A binder for this site on an Oscillospiraceae acylphosphatase had to fit a surface made mostly of β-strands, where acidic, basic and nonpolar side chains lay close together. Burying any of those charges would cost it its water. All structures and binding outcomes here were predicted by computation, and none was measured.

Target sequence: MPAASFLKDVYKIMRYRVKVTGMVQGVGFRYYVSQSAANLGLTGWVKNQWDASVSLEVQGSACKLEQFLKEVQYGNAFAQVDALDCKKIAEQPGESRFEIIR

Starting nanobody: EVQLVESGGGTVQPGGSLRLSCEVSGTDISGYALGWDRQAPGKQRELVATITNRDRPGYADSVKGRFAISRDKDKNTVYLEMNNLKPEDTAVYYCDVWRLGRITIGDEDSWGQGTQVTVSS

Predicted starting complex, target first:
């Protein structure tokens, strides 16, 4: 059933932990990320890390996650994203919001 | 395909030392930033140490002065030397490789299984 497996992957709910490096703190990047996630119907959180990176977890359908990650890499007018690390993690049931964590 | 294999964990008494290793296969680590995370039962995963692609280390406040991250590019291996270990350092430790610009779902790095560090009296 190759077609069914392909369709399952496209509509599957997935969760990722993402680390973003670059000029990404103090430039409105977390707000940009949170708005991008909300506009795509994704849930999770984003925060600044002590190493000057931004960490986030994001959950939703594969197609929306793919679009979201492209938007994160592009960044806003003031951020410069140098690299991303994406790792698949277990889903969190019942999550309904995307939050900025301080 | 990139694979990460952590090792070197164990059980030690407070004040003890361990050296963790992470062998990376499927990619050359020379151009990447690397790091170590840890997760204790019931706690959030915590970024512990990083090393930039230019070999500049960084540490969480909780481990500064006790832990040292390094890499051996010839062995494609990342290390975490842990000294003066405390019960709060008890966790599963994972290594990370930060590669440039991987944005396609289904082309993500795999985490290794981690290595357990237990500090008990």
């Amino acid at each position: 059933m190759p077609a069914a497996s392909f369709l399952k992957d496209v509509y599957k709910i997935m969760r990722y932990r993402v680390k973003v490096t670059g000029m990404v703190q103090g430039v409105g990047f977390r707000y940009y990320v949170s708005q991008s996630a909300a506009n795509l119907g994704l849930t999770g959180w984003v925060k600044n890390q002590w190493d000057a990176s931004v960490s986030l977890e994001v959950q939703g359908s594969a197609c929306k996650l793919e679009q979201f990650l492209k938007e994160v890499q592009y960044g806003n007018a003031f951020a410069q994203v140098d690299a991303l690390d994406c790792k698949k993690i277990a889903e969190q049931p019942g999550e309904s919001r995307f939050e900025i964590i301080r | 395909e990139v694979q990460l294999v952590e090792s070197g964990g164990g059980t030690v008494q407070p004040g003890g030392s361990l050296r963790l290793s992470c062998e990376v296969s499927g990619t050359d680590i020379s151009g990447y930033a690397l790091g170590w995370d840890r997760q204790a039962p019931g706690k959030q995963r915590e970024l512990v140490a990083t090393i930039t692609n230019r070999d500049r280390p960084g540490y969480a406040d909780s481990v500064k002065g006790r832990f040292a991250i390094s890499r051996d590019k010839d062995k494609n291996t990342v290390y975490l030397e842990m000294n003066n270990l405390k019960p709060e350092d008890t966790a599963v430790y994972y290594c990370d490789v930060w590669r440039l610009g991987r944005i396609t779902i289904g082309d993500e790095d795999s985490w290794g299984q981690g290595t357990q560090v237990t500090v008990s009296s």

Numbering ran sequentially along each chain, without an antibody scheme. Initially, the binder's framework rested on target Arg17, Trp50 and Asp51, while CDR3 reached target Lys19, Gln73, Ala83, Asp85 and Lys87. Each design was built on the incumbent, the best so far, and compared with it.

With Trp98Thr and Thr104Asp present, the binder's predicted hold loosened greatly. Trp98 in CDR3 had lain against target Lys19 and Asp85, while Thr104 only grazed target Glu66. No reliable pose emerged. Losing the broad ring or placing an acid near a glutamate could have been responsible.

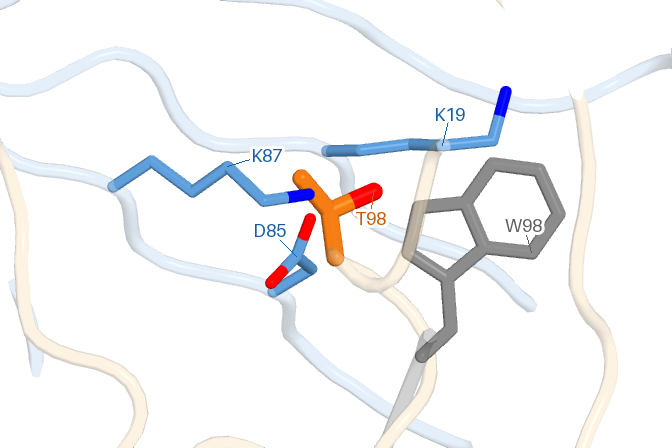
Trp98Thr overlaid on the earlier pose near target Lys19, Asp85 and Lys87, with the old side chain gray, the new orange and the target blue. Each close-up shows one of several predicted models, with close polar atoms joined by dashes; the discussion ignores those that don't recur across predictions.

When the binder carried Leu100Pro and Ile103Phe, its predicted affinity rose. Phe103 settled against target Leu84, Asp85 and Cys86, and binder Arg102 took over Ile103's contact with target Gln73. Pro100 touched target Ala83 more lightly than leucine had. Broader packing or a stiffer loop may have helped, and both substitutions were kept.

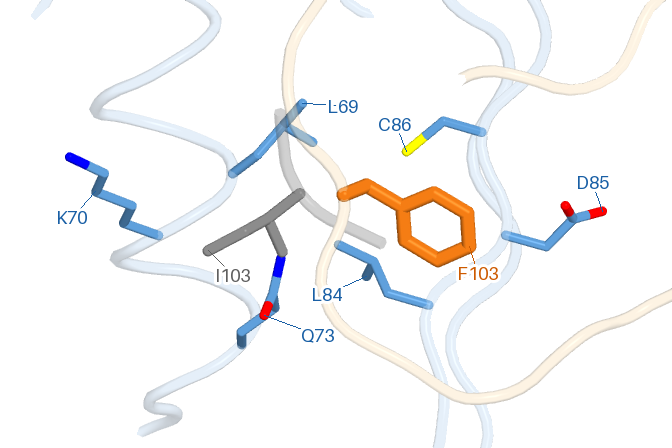
Ile103Phe near target Gln73, Leu84, Asp85 and Cys86.

Between the incumbent and the Gly106Tyr, Asp107Gly variant, the better predicted binder was the variant. Gly106 had brushed target Tyr16, but in a shifted pose Tyr106 packed on target Asp85 and Lys87 and formed backbone hydrogen bonds with Cys86 and Lys88. Binder Arg102 and Thor104's neighbouring backbone both bonded to target Leu84, suggesting that CDR3 now paired with the strand. Position 107 made no steady contact either way. Both were carried forward.

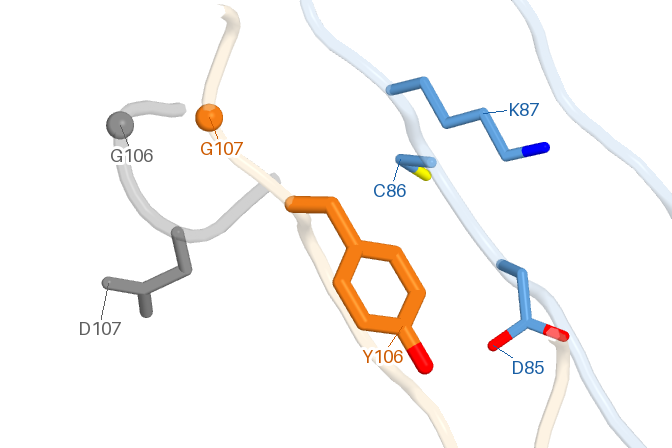
Gly106Tyr and Asp107Gly by target Asp85, Cys86 and Lys87, with the old binder overlaid on the new pose.

For Gly31Ile with Gly101Asp, the computed call was improved binding. Position 31 in CDR1 stayed clear of the target, and Asp101, like glycine, only skimmed target Asp82 and Ala83. Binder Tyr106 gained a hydrogen bond to target Asp85, but the substituted residues' own contacts did not explain the improvement. This became the incumbent.

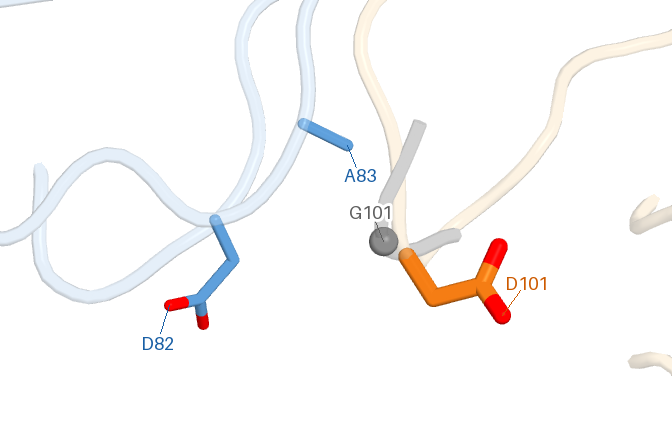
Gly101Asp near target Asp82 and Ala83.

Versus the incumbent, Gly58Arg with Tyr59Ser was predicted to bind worse. Both CDR2 positions had grazed target Trp50. Ser59 still did, while Arg58 bonded to its backbone and packed on it and Asp51. However, binder Arg102 lost its bond to target Leu84, and Phe103 left target Gln73 and Val81. The CDR2 gain apparently came at CDR3's expense.

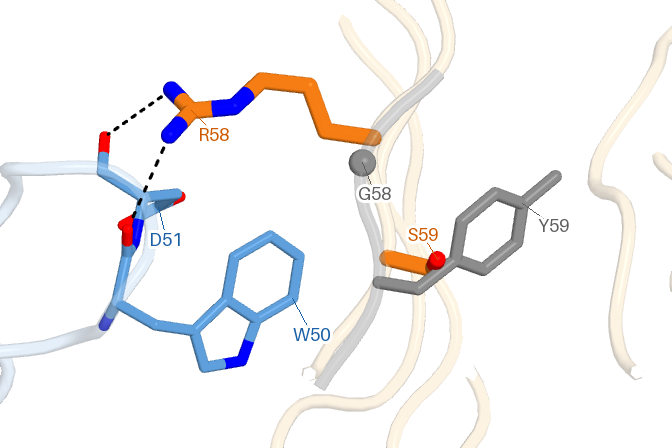
Gly58Arg and Tyr59Ser beside target Trp50 and Asp51.

In the Asp101Gly, Tyr106Arg variant, the modelled hold was much weaker. Arg106 retained none of tyrosine's contacts with target Asp85, Cys86 and Lys87, and merely brushed Glu66. Gly101 just reached target Leu84. The loop seemed to have slipped along with these changes, perhaps because glycine made it more flexible.

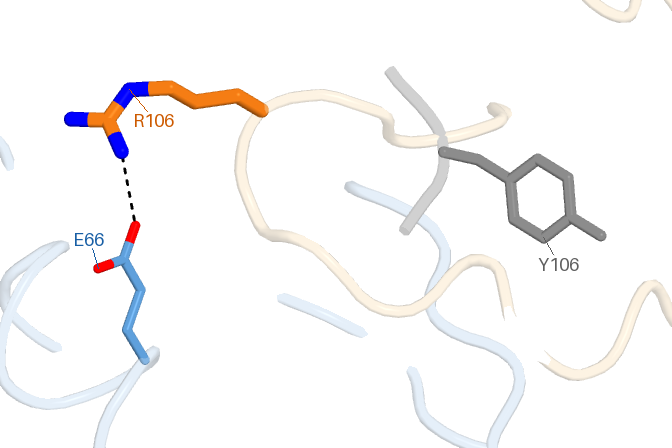
Tyr106Arg near target Glu66, with the old binder overlaid on the new pose.

Given Asp96Ser and Phe103Leu, the predicted grip slackened sharply. Asp96 had formed a salt bridge with target Lys87, and Phe103 had covered target Gln73, Val81, Ala83 and Leu84. Serine lacked the charge and leucine offered less surface, but without a dependable pose neither could be singled out.

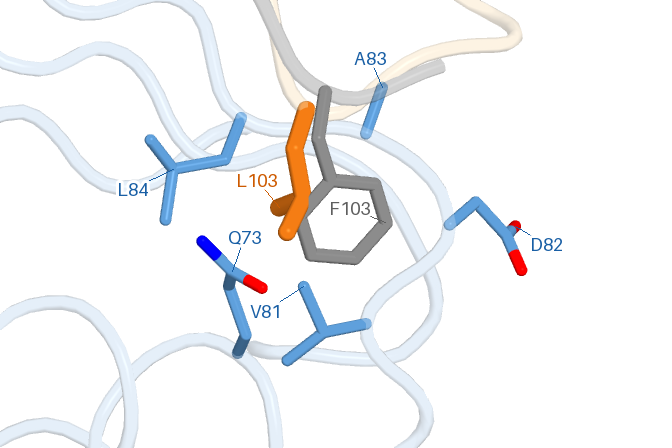
Phe103Leu overlaid on the earlier pose near target Gln73, Val81, Ala83 and Leu84.

Once the binder carried Trp98Glu and Arg102Glu, its expected affinity fell steeply. No convincing complex remained. The substitutions removed the ring lying on target Lys19 and Asp85 and altered a residue backbone-bonded to Leu84. Two extra acids were plausibly unwelcome near target Asp82 and Asp85.

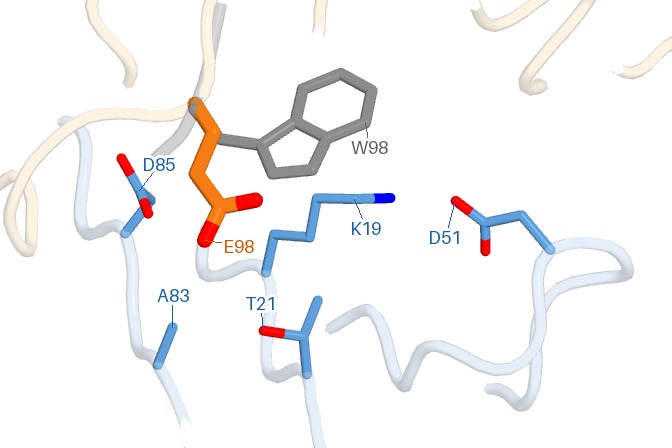
Trp98Glu overlaid on the earlier pose near target Lys19, Ala83 and Asp85.

Of the incumbent and the Arg102Lys, Tyr106Arg variant, neither was clearly the better predicted binder, so the incumbent stayed. Lys102 preserved the backbone bond to target Leu84. Arg106 formed a salt bridge with target Asp85 and backbone bonds with Cys86 and Lys88, despite packing against the like-charged Lys87. Arginine could therefore serve here, and its earlier poor showing probably depended on the accompanying Asp101Gly.

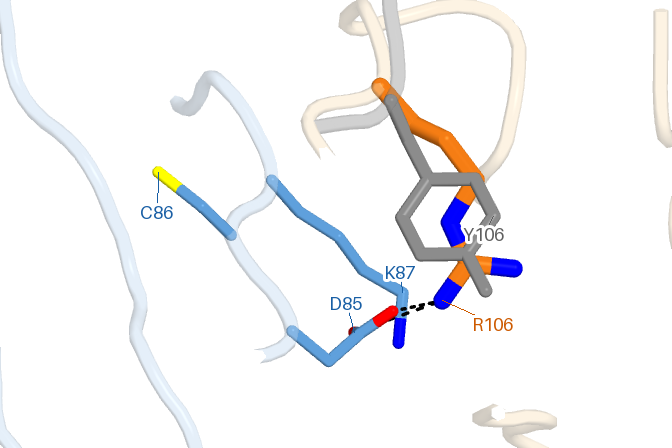
Tyr106Arg against target Asp85, Cys86 and Lys87.

The computed verdict on Thr104Tyr with Glu108Tyr was greatly weakened binding. Thr104 had made backbone bonds with target Leu84 and Cys86, and Glu108 had formed salt bridges with target Lys12 and Lys88. The variant had no trustworthy pose. Tyrosine could not replace that charge, and at 104 it may have disturbed the strand pairing.

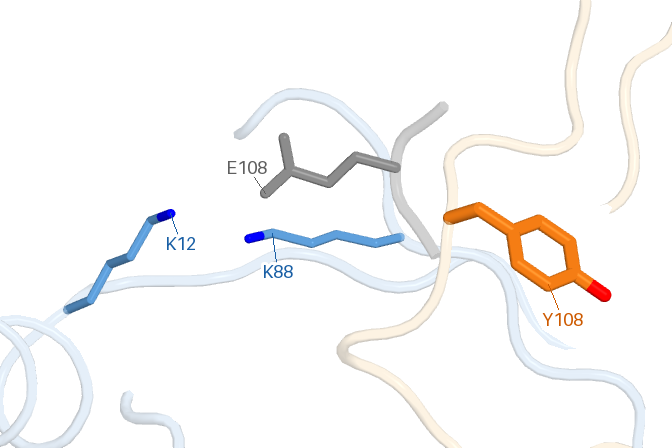
Glu108Tyr overlaid on the earlier pose near target Lys12 and Lys88.

Against the incumbent, Arg99Val with Glu108Tyr was predicted to bind far worse. Arg99 had hydrogen-bonded to target Asp85 through the backbone, and again no pose was secure. The repeated loss of Glu108's two lysine partners made it a suspect, although it was never changed alone.

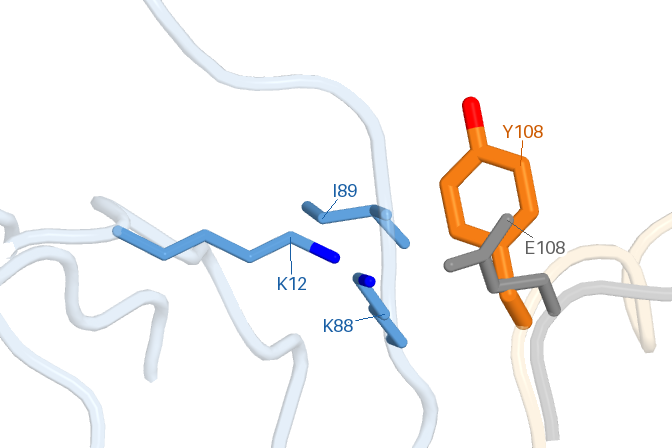
Glu108Tyr near target Lys12, Lys88 and Ile89.

In the Asp101Phe, Glu108Gln variant, the predicted hold was far weaker. The pose moved, with Phe101 now packing on target Leu69 and Leu84 and bonding to the Leu84 backbone, a bond that binder Arg102 lost. Gln108 exchanged both salt bridges for contact with target Cys86. New nonpolar packing apparently did not repay the displaced loop.

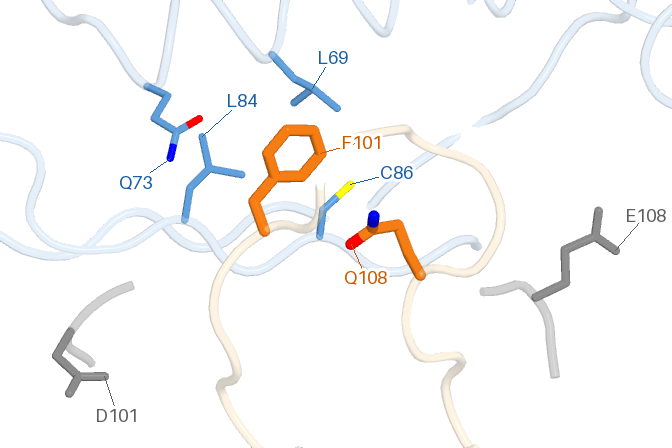
Asp101Phe and Glu108Gln by target Leu69, Leu84 and Cys86, with the old binder overlaid on the new pose.

With Trp98Lys and Arg102Leu in place, the modelled grip loosened drastically, and no credible pose was found. Lysine replaced the ring resting on target Lys19 and Asp85, perhaps repelling the former. Leucine could in principle have kept Arg102's backbone bond to target Leu84, but it removed a positive charge from an acidic neighbourhood.

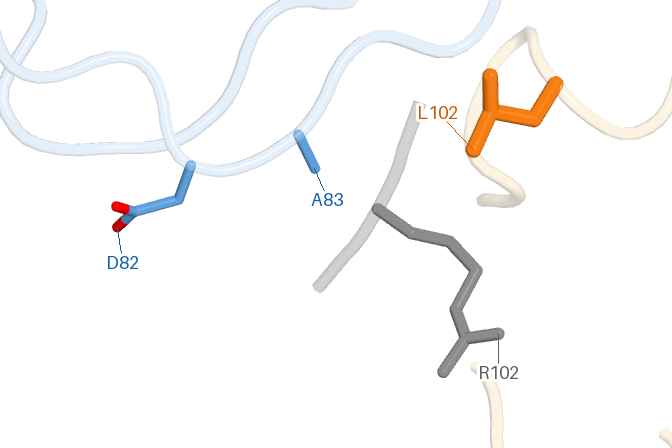
Arg102Leu overlaid on the earlier pose near target Asp82 and Ala83.

When the binder bore Phe103Ile and Tyr106Asp, its predicted affinity dropped a long way. Ile103 kept only target Leu84, Asp106 left the strand to graze target Tyr16, and binder Thr104 lost both backbone bonds. Repulsion between Asp106 and target Asp85, formerly tyrosine's hydrogen-bond partner, was a plausible cause.

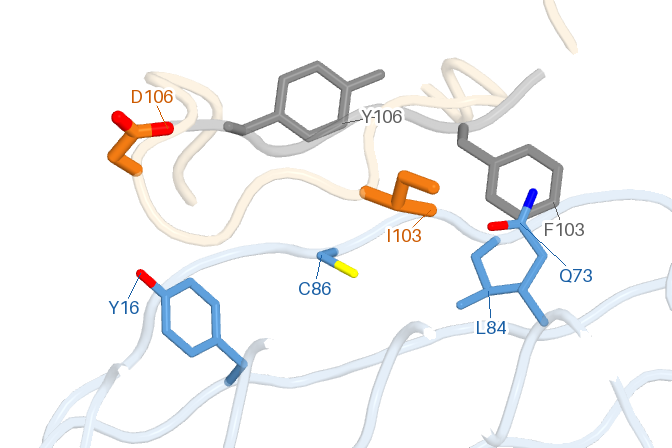
Phe103Ile and Tyr106Asp by target Tyr16, Leu84 and Cys86, with the old binder overlaid on the new pose.

Between the incumbent and the Arg102Ser, Phe103Leu variant, the predictions strongly preferred the incumbent. Ser102 lost the backbone bond to target Leu84, and Leu103 retained that residue alone of phenylalanine's partners. Binder Tyr106 also let go of target Asp85, suggesting that the disturbance spread along the loop.

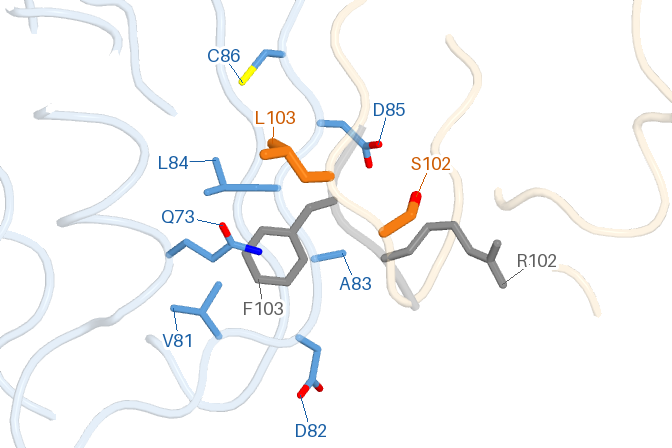
Arg102Ser and Phe103Leu along target Gln73 and Val81 to Cys86.

For Tyr59Phe with Asp96Tyr, the computed call was much weaker binding, with no reliable pose. The first substitution only removed a hydroxyl from a residue at the fringe of target Trp50. The second abolished the salt bridge to target Lys87 and added bulk, making it the likelier cause.

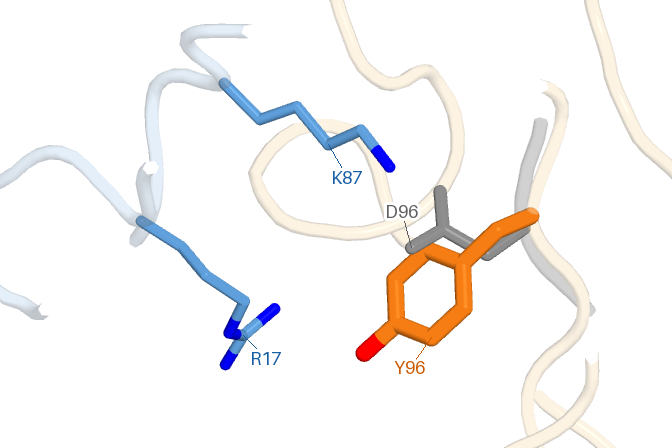
Asp96Tyr overlaid on the earlier pose near target Arg17 and Lys87.

Relative to the incumbent, Arg99Tyr with Glu108Asp was expected to bind far worse. Tyr99 kept the backbone bond to target Asp85 and added packing there and on Lys87, but the shorter Asp108 held neither target lysine. The pairing slid, with binder Pro100 and Arg102 replacing Thr104 against target Leu84 and Cys86. Keeping a negative charge was not enough in this combination.

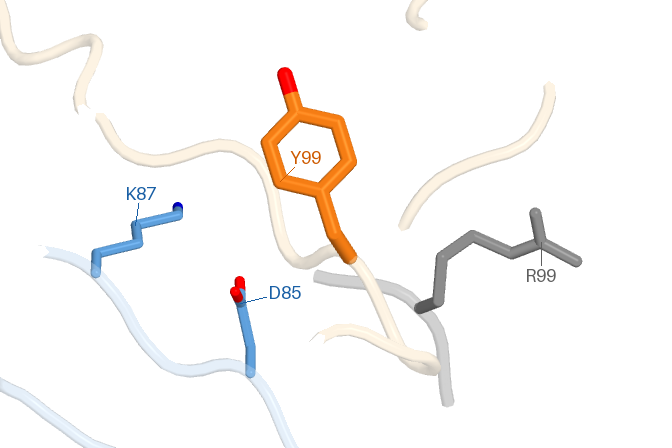
Arg99Tyr against target Asp85 and Lys87.

In the Pro100Leu, Phe103Ile variant, the predicted hold was about unchanged, and the incumbent was retained. Leu100 skimmed target Thr21, Asp82 and Ala83 as proline had, while Ile103 kept target Gln73 and Leu84 but not Val81 or Ala83. Reversing this earlier gain cost little, perhaps because the strand pairing now supported the loop. It also pointed to Asp106 as the main liability when Ile103 had accompanied it.

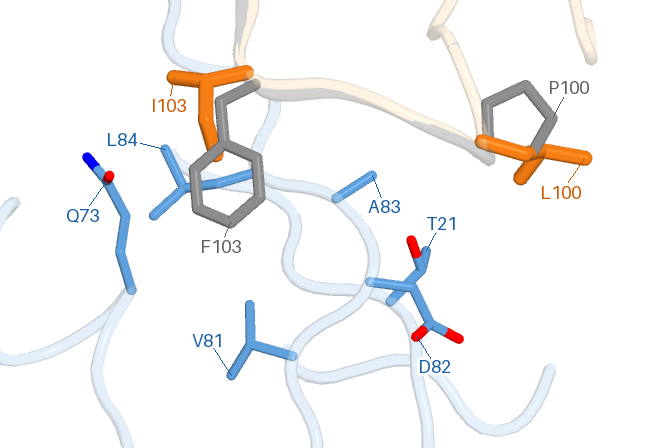
Pro100Leu and Phe103Ile near target Thr21, Gln73, Ala83 and Leu84.

With Ile105Asn and Tyr106Glu present, the predicted hold loosened severely, leaving no dependable pose. Ile105 had packed on target Cys86, a contact probably less suited to polar asparagine. Glutamate at 106 again put an acid where tyrosine had met target Asp85.

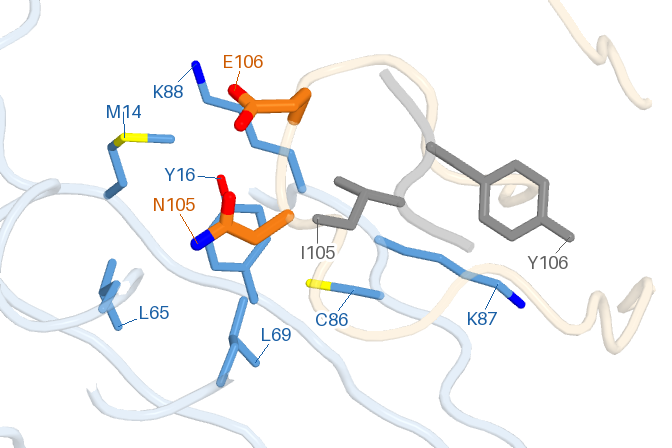
Ile105Asn and Tyr106Glu overlaid on the earlier pose near target Cys86, Lys87 and Lys88.

The best design overall carried Gly31Ile, Leu100Pro, Gly101Asp, Ile103Phe, Gly106Tyr and Asp107Gly. It was predicted to bind far better than the start, with moderate confidence in its interface.

Final nanobody: EVQLVESGGGTVQPGGSLRLSCEVSGTDISIYALGWDRQAPGKQRELVATITNRDRPGYADSVKGRFAISRDKDKNTVYLEMNNLKPEDTAVYYCDVWRPDRFTIYGEDSWGQGTQVTVSS

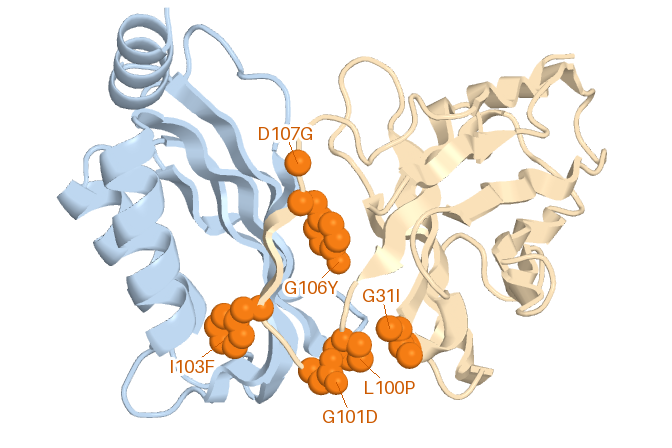
The final complex, with the target pale blue, the binder pale orange and side chains differing from the start as orange spheres.

The predictions favored a CDR3 whose backbone paired with target Leu84 and Cys86 through binder positions 102, 104 and 106, while framework Leu47 rested on target Trp50 and Asp51. They favored Trp98 over target Lys19 and Asp85, Asp96 opposite target Lys87, and Glu108 reaching target Lys12 and Lys88. Position 102 suited arginine or lysine, 103 phenylalanine or isoleucine, and 105 its nonpolar isoleucine. Position 106 suited tyrosine or, in one pairing, arginine, both able to bond to target Asp85.

They disfavored acids at 106, replacing Trp98, neutralizing Asp96, neutralizing or shortening Glu108, and new contacts that displaced the strand pairing. Because substitutions always came in pairs, each of these preferences remained an inference.